# Editing a minibinder against a plant cyclin domain

The starting design is a 76-residue minibinder with three helices, and its target is a cyclin C-terminal domain-containing protein from flowering plants (Mesangiospermae).

Target: MESRVLNFLGFHLSVPTEISPIKAANVSTPKAPVLELKFLACYLAELTLLDYGFLRFLPSLIAASAVFLATWTLDQSGHPWNPTLEYYTSYKASDLKAGVFALHDLQMNTNGCVLNAVRDKYRQDKFKSVADLSSPKPVETLF

Starting design: QSREERELERIIRRVKRRAIMIGIDLPIEMMRNSDDMSPEEFFESLSPEKRRAFEAAFRRHRALQARAQALRRRLQ

The binder's first helix supplies most contacts, laying hydrophobic side chains along the target's helices and forming salt bridges to the target's Glu46 and Lys38. Its second and third helices reach the target's Tyr87, Tyr88, Leu9 and Phe11. All structures and changes in binding here come from computation, not measurement.

## Trial 1: P39F

Problem: The binder's Pro39, in helix 2, rests on the target's Tyr87 and Tyr88. What does phenylalanine do here?

Solution: It scores below the starting design, with no reliable pose. The large ring may not fit beside the tyrosines.

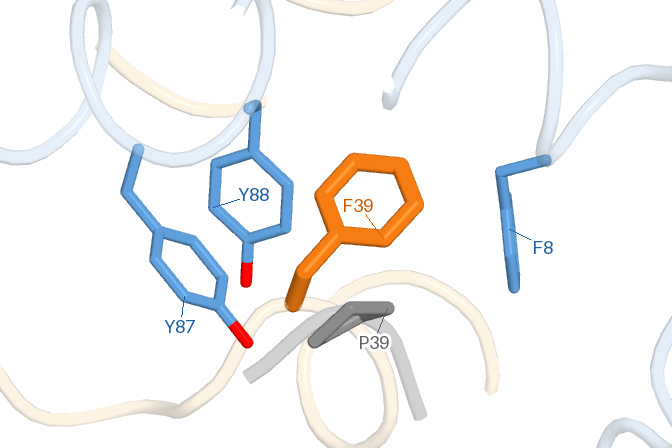
P39F overlaid on the earlier pose near target Phe8, Tyr87 and Tyr88, with the old side chain gray, the new orange and target residues blue. Each close-up shows one of several predicted models, with close polar atoms joined by dashes; the text counts only contacts that most of the models share.

## Trial 2: I28N

Problem: In helix 1, the binder's Ile28 touches the target's Leu37 and Lys38. Can asparagine stand in?

Solution: Predicted affinity is far lower, and the binder's placement becomes uncertain. A polar amide probably cannot replace this hydrophobic packing.

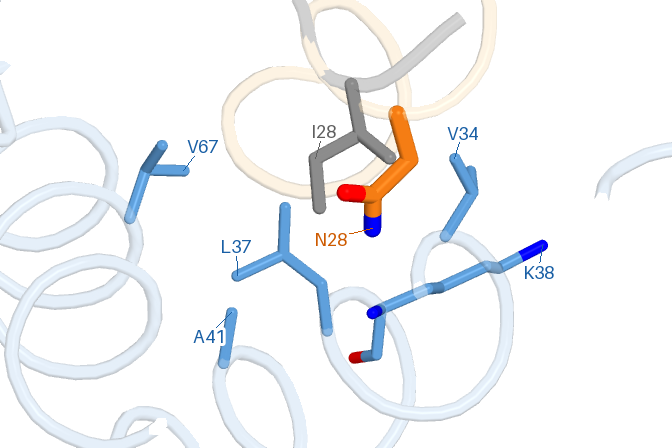
I28N overlaid on the earlier pose, near target Leu37 and Lys38.

## Trial 3: S45H

Problem: The binder's Ser45, in helix 2, has no lasting target contact. How does histidine fare?

Solution: The edit is predicted to be neutral. The pose shifts, but histidine finds no steady partner either.

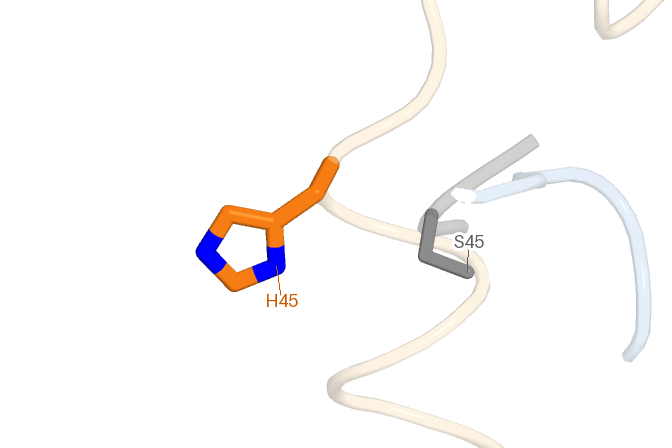
S45H, with the old binder overlaid on the new pose.

## Trial 4: I20M

Problem: The binder's Ile20, in helix 1, meets the target's Pro59, Ile62 and Ala63. What follows from unbranched methionine?

Solution: It scores above the starting design and becomes the current lead. Met20 trades the target's Ala63 for Ala45 and Leu49, and the binder shifts, bringing its Pro27 against the target's Thr89. Longer reach may help in this setting.

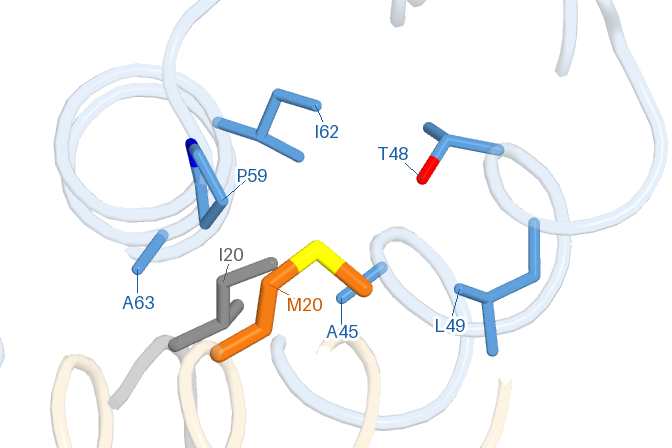
I20M among target Ala45, Leu49, Pro59, Ile62 and Ala63.

## Trial 5: M20S

Problem: The binder's Met20 now spans the target's Ala45, Leu49, Pro59 and Ile62. Will serine serve?

Solution: It scores far below the current lead, and no dependable pose emerges. Small, polar serine likely leaves this hydrophobic patch unfilled.

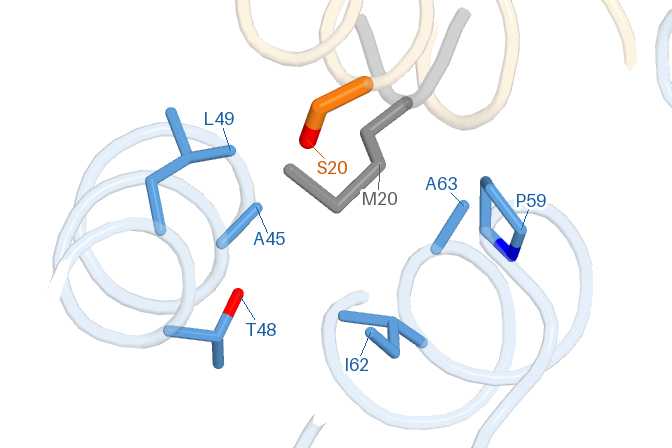
M20S overlaid on the earlier pose, near target Ala45, Leu49, Pro59 and Ile62.

## Trial 6: I28E

Problem: The binder's Ile28 lies against the target's Leu37, Lys38 and Val67. How does glutamate suit these neighbors?

Solution: It is predicted to be strongly deleterious, leaving the pose unresolved. Despite the nearby lysine, both polar replacements suggest that this position needs hydrophobic packing.

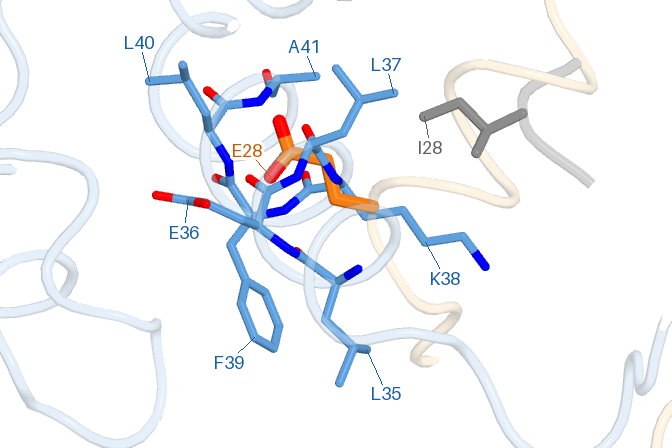
I28E overlaid on the earlier pose, near target Leu37 and Lys38.

## Trial 7: I24L

Problem: The binder's Ile24, in helix 1, sits among the target's Ala41, Cys42, Ala63 and Val67. What about its isomer, leucine?

Solution: Predicted affinity is much lower, with no trustworthy pose. Size and hydrophobicity barely change, so the pocket probably selects for shape.

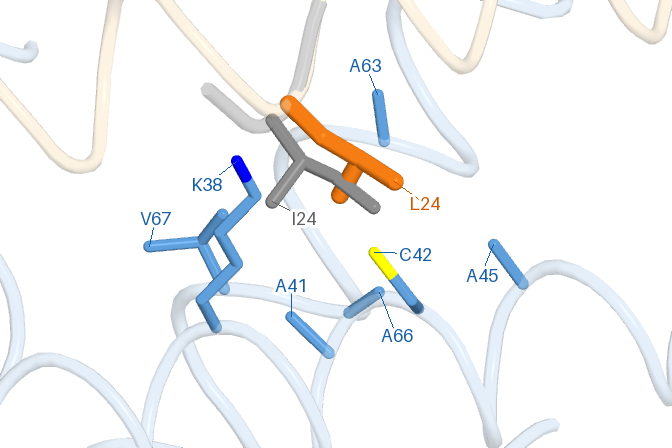
I24L among target Ala41, Cys42, Ala63 and Val67.

## Trial 8: K50T

Problem: In helix 3, the binder's Lys50 is near the target's similarly charged Lys38. What happens with threonine?

Solution: The variant scores level with the current lead. Thr50 has no steady contact in the shifted pose, so the repulsion probably cost little.

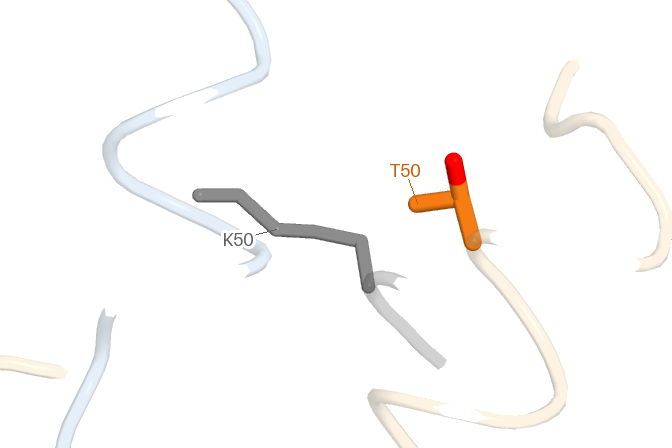
K50T, with the old binder overlaid on the new pose.

## Trial 9: R17E

Problem: The binder's Arg17, in helix 1, pairs with the target's Glu46, touches Leu49 and lies near positive Lys121. What does reversing its charge do?

Solution: It scores far below the current lead and yields no convincing pose. Turning the salt bridge into repulsion likely outweighs any attraction to the target's Lys121.

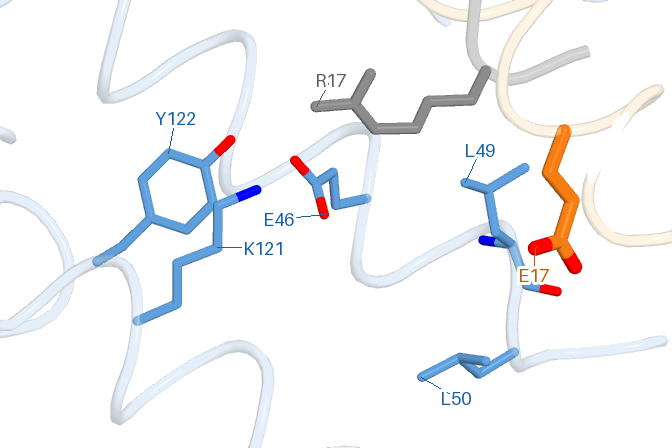
R17E overlaid on the earlier pose, near target Glu46, Leu49 and Lys121.

## Trial 10: R32Q

Problem: The binder's Arg32, late in helix 1, leans on the target's Val34. How does glutamine compare?

Solution: Predicted affinity is about the same. Gln32 keeps that contact, so the charge seems dispensable. The pose shifts, and the binder's Asp25 loses its salt bridge to the target's Lys38 without evident cost.

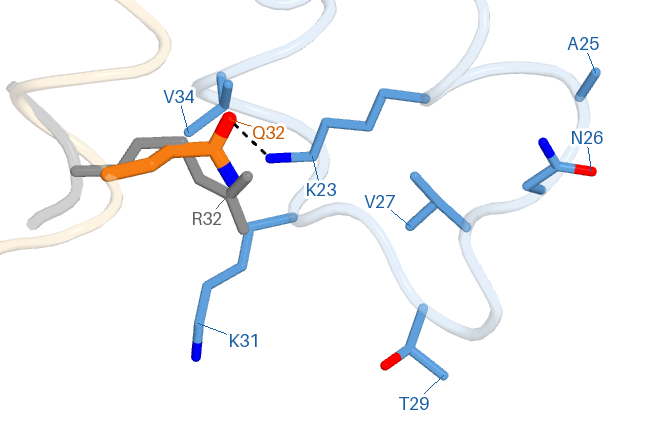
R32Q near target Asn26 and Val34.

## Trial 11: P27I

Problem: The binder's Pro27, within helix 1, touches only the target's Thr89. What does isoleucine change?

Solution: Predicted affinity is far higher, and this becomes the current lead, retaining I20M. In a shifted pose, Ile27 contacts the target's Phe11, Ala63, Ala64, Val67, Trp81 and Leu85. It probably fills a hydrophobic pocket, and removing proline may also steady the helix.

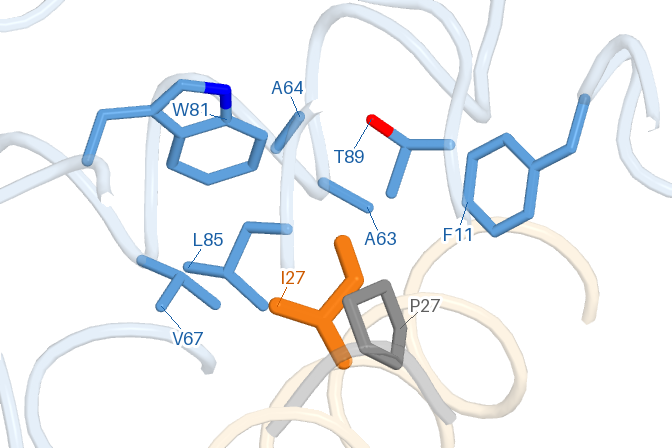
P27I among target Phe11, Val67, Trp81, Leu85 and Thr89.

## Trial 12: P39L

Problem: The binder's Pro39 now touches the target's Leu13, Tyr87 and Tyr88. How does leucine do?

Solution: The change is predicted to be neutral. Leu39 keeps the target's Tyr88 and swaps the others for Ser3 and Leu6. It may adapt more easily than phenylalanine, though that was tried in an earlier design.

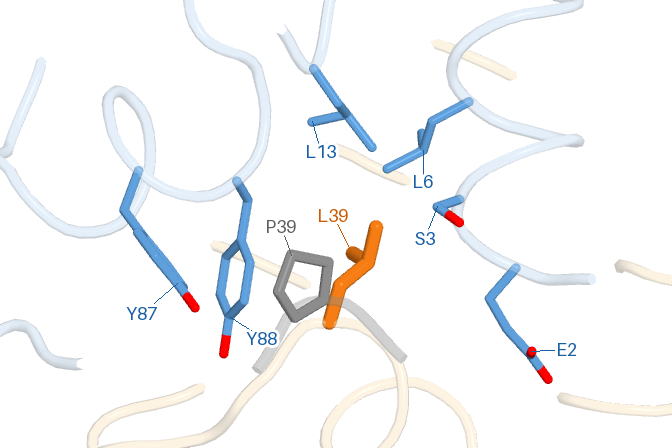
P39L near target Ser3, Leu6, Leu13, Tyr87 and Tyr88.

## Trial 13: M21Q

Problem: In helix 1, the binder's Met21 lies on the target's Cys42 and Glu46. What is the effect of glutamine?

Solution: It scores on a par with the current lead. Gln21 only grazes the target's Lys38 and Cys42, suggesting that methionine's packing contributes little.

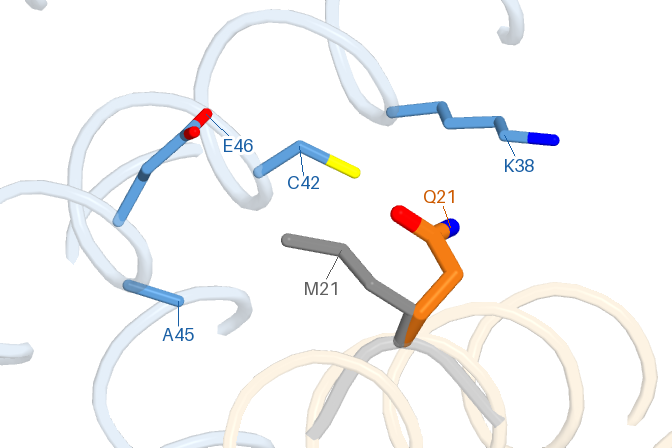
M21Q near target Lys38, Cys42 and Glu46.

## Trial 14: M20I

Problem: The binder's Met20 still covers the target's Ala45, Leu49, Pro59 and Ile62. What if isoleucine returns?

Solution: Predicted affinity is essentially unchanged, and Met20 stays. Ile20 resumes its original contacts, while the binder's Lys16 gains a hydrogen bond to the backbone of the target's Phe54. Methionine's earlier advantage apparently depends on context, perhaps fading once the binder has Ile27.

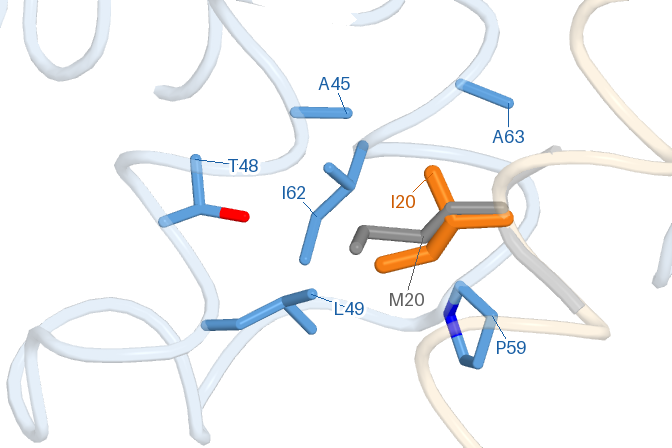
M20I among target Ala45, Leu49, Pro59, Ile62 and Ala63.

## Trial 15: S38P

Problem: The binder's Ser38, in the loop before helix 2, brushes the target's Tyr87 and Tyr88. What does proline do?

Solution: It is predicted to be beneficial and joins I20M and P27I in the current lead. Pro38 has no steady target contact, but the pose shifts and the binder's Ile28 regains the target's Leu37 and Val67, while some other contacts lapse. A stiffer loop may position the helices better.

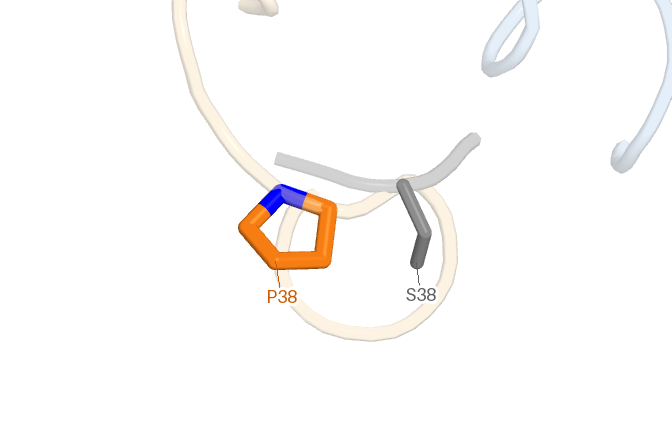
S38P, with the old binder overlaid on the new pose.

## Trial 16: E29Q

Problem: The binder's Glu29, in helix 1, has no stable target partner. What comes of uncharged glutamine?

Solution: The two designs score alike. The pose moves, but Gln29 also lacks a partner, so this charge seems unimportant.

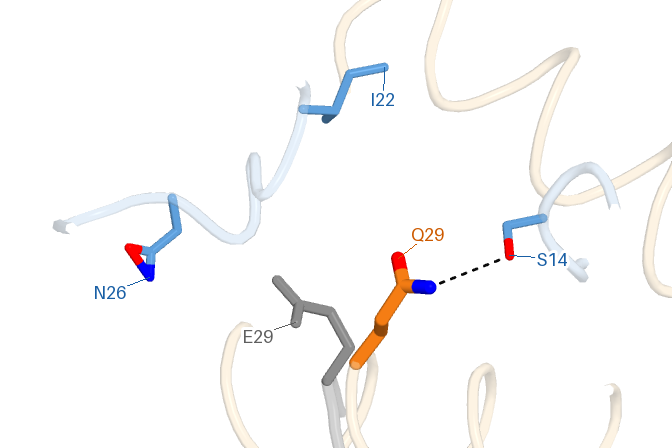
E29Q near target Ser14, Ile22 and Asn26.

## Trial 17: E55G

Problem: In helix 3, the binder's Glu55 skims the target's Phe8. How does glycine fare?

Solution: Predicted affinity is lower. Gly55 makes no steady contact, and in the shifted pose the binder's Phe43 leaves the target's Phe8. Flexible glycine may loosen the helix.

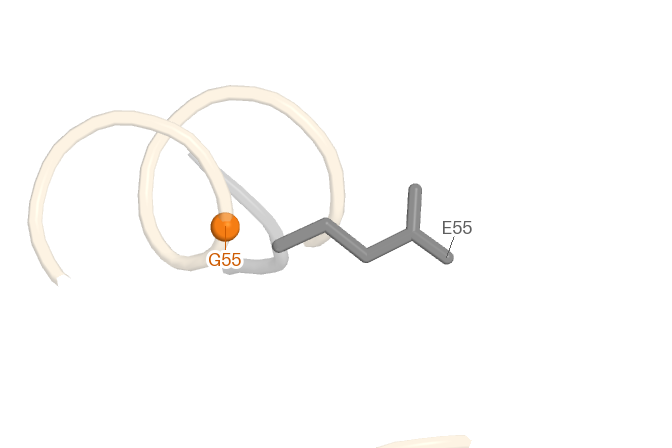
E55G, with the old binder overlaid on the new pose.

## Trial 18: R59A

Problem: The binder's Arg59, also in helix 3, lightly touches the target's Gly10 and Phe11. What happens with alanine?

Solution: It scores below the current lead. Ala59 has no lasting contact, and the pose shifts, separating the binder's Ile27 and Ile28 from the target's Leu85 and Leu37, respectively. Other contacts form, so the cause is unclear.

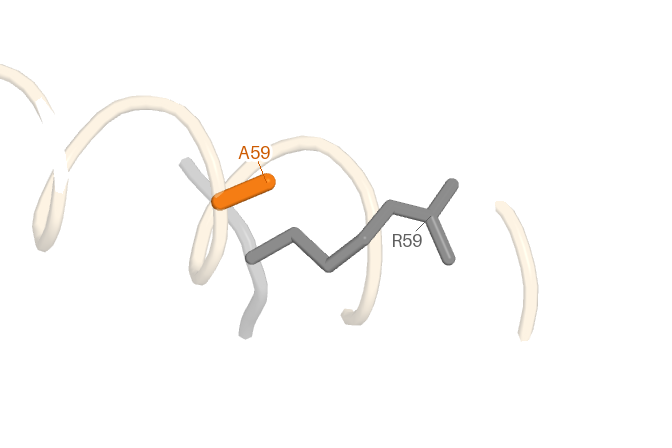
R59A, with the old binder overlaid on the new pose.

## The final design

The best design overall carries I20M, P27I and S38P. It scores far above the start, with a confidently modelled interface.

Final design: QSREERELERIIRRVKRRAMMIGIDLIIEMMRNSDDMPPEEFFESLSPEKRRAFEAAFRRHRALQARAQALRRRLQ

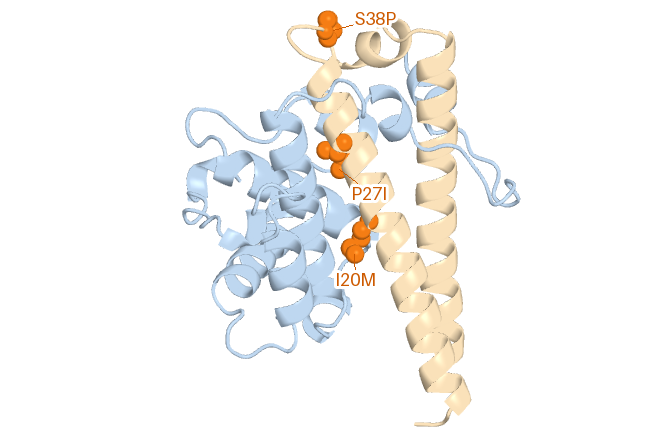
The final complex, with the target pale blue, the binder pale orange and the side chains changed from the start as orange spheres.

## What this target wants

The predictions favor a hydrophobic stripe along the binder's first helix. Position 27 does well with isoleucine, reaching the target's Val67, Trp81 and Leu85. Position 24 prefers isoleucine to leucine, position 28 prefers it to polar residues, and position 20 accepts methionine or isoleucine. Beside this stripe, the binder's Arg17 pairs with the target's Glu46.

Further along the binder, the predictions favor proline at loop position 38, proline or leucine at 39, and keeping Glu55 and Arg59 despite their light contacts. Positions 21, 29, 32, 45 and 50 tolerate the polar replacements tried. They argue against serine at 20, leucine at 24, asparagine or glutamate at 28, a negative charge at 17, phenylalanine at 39, glycine at 55 and alanine at 59.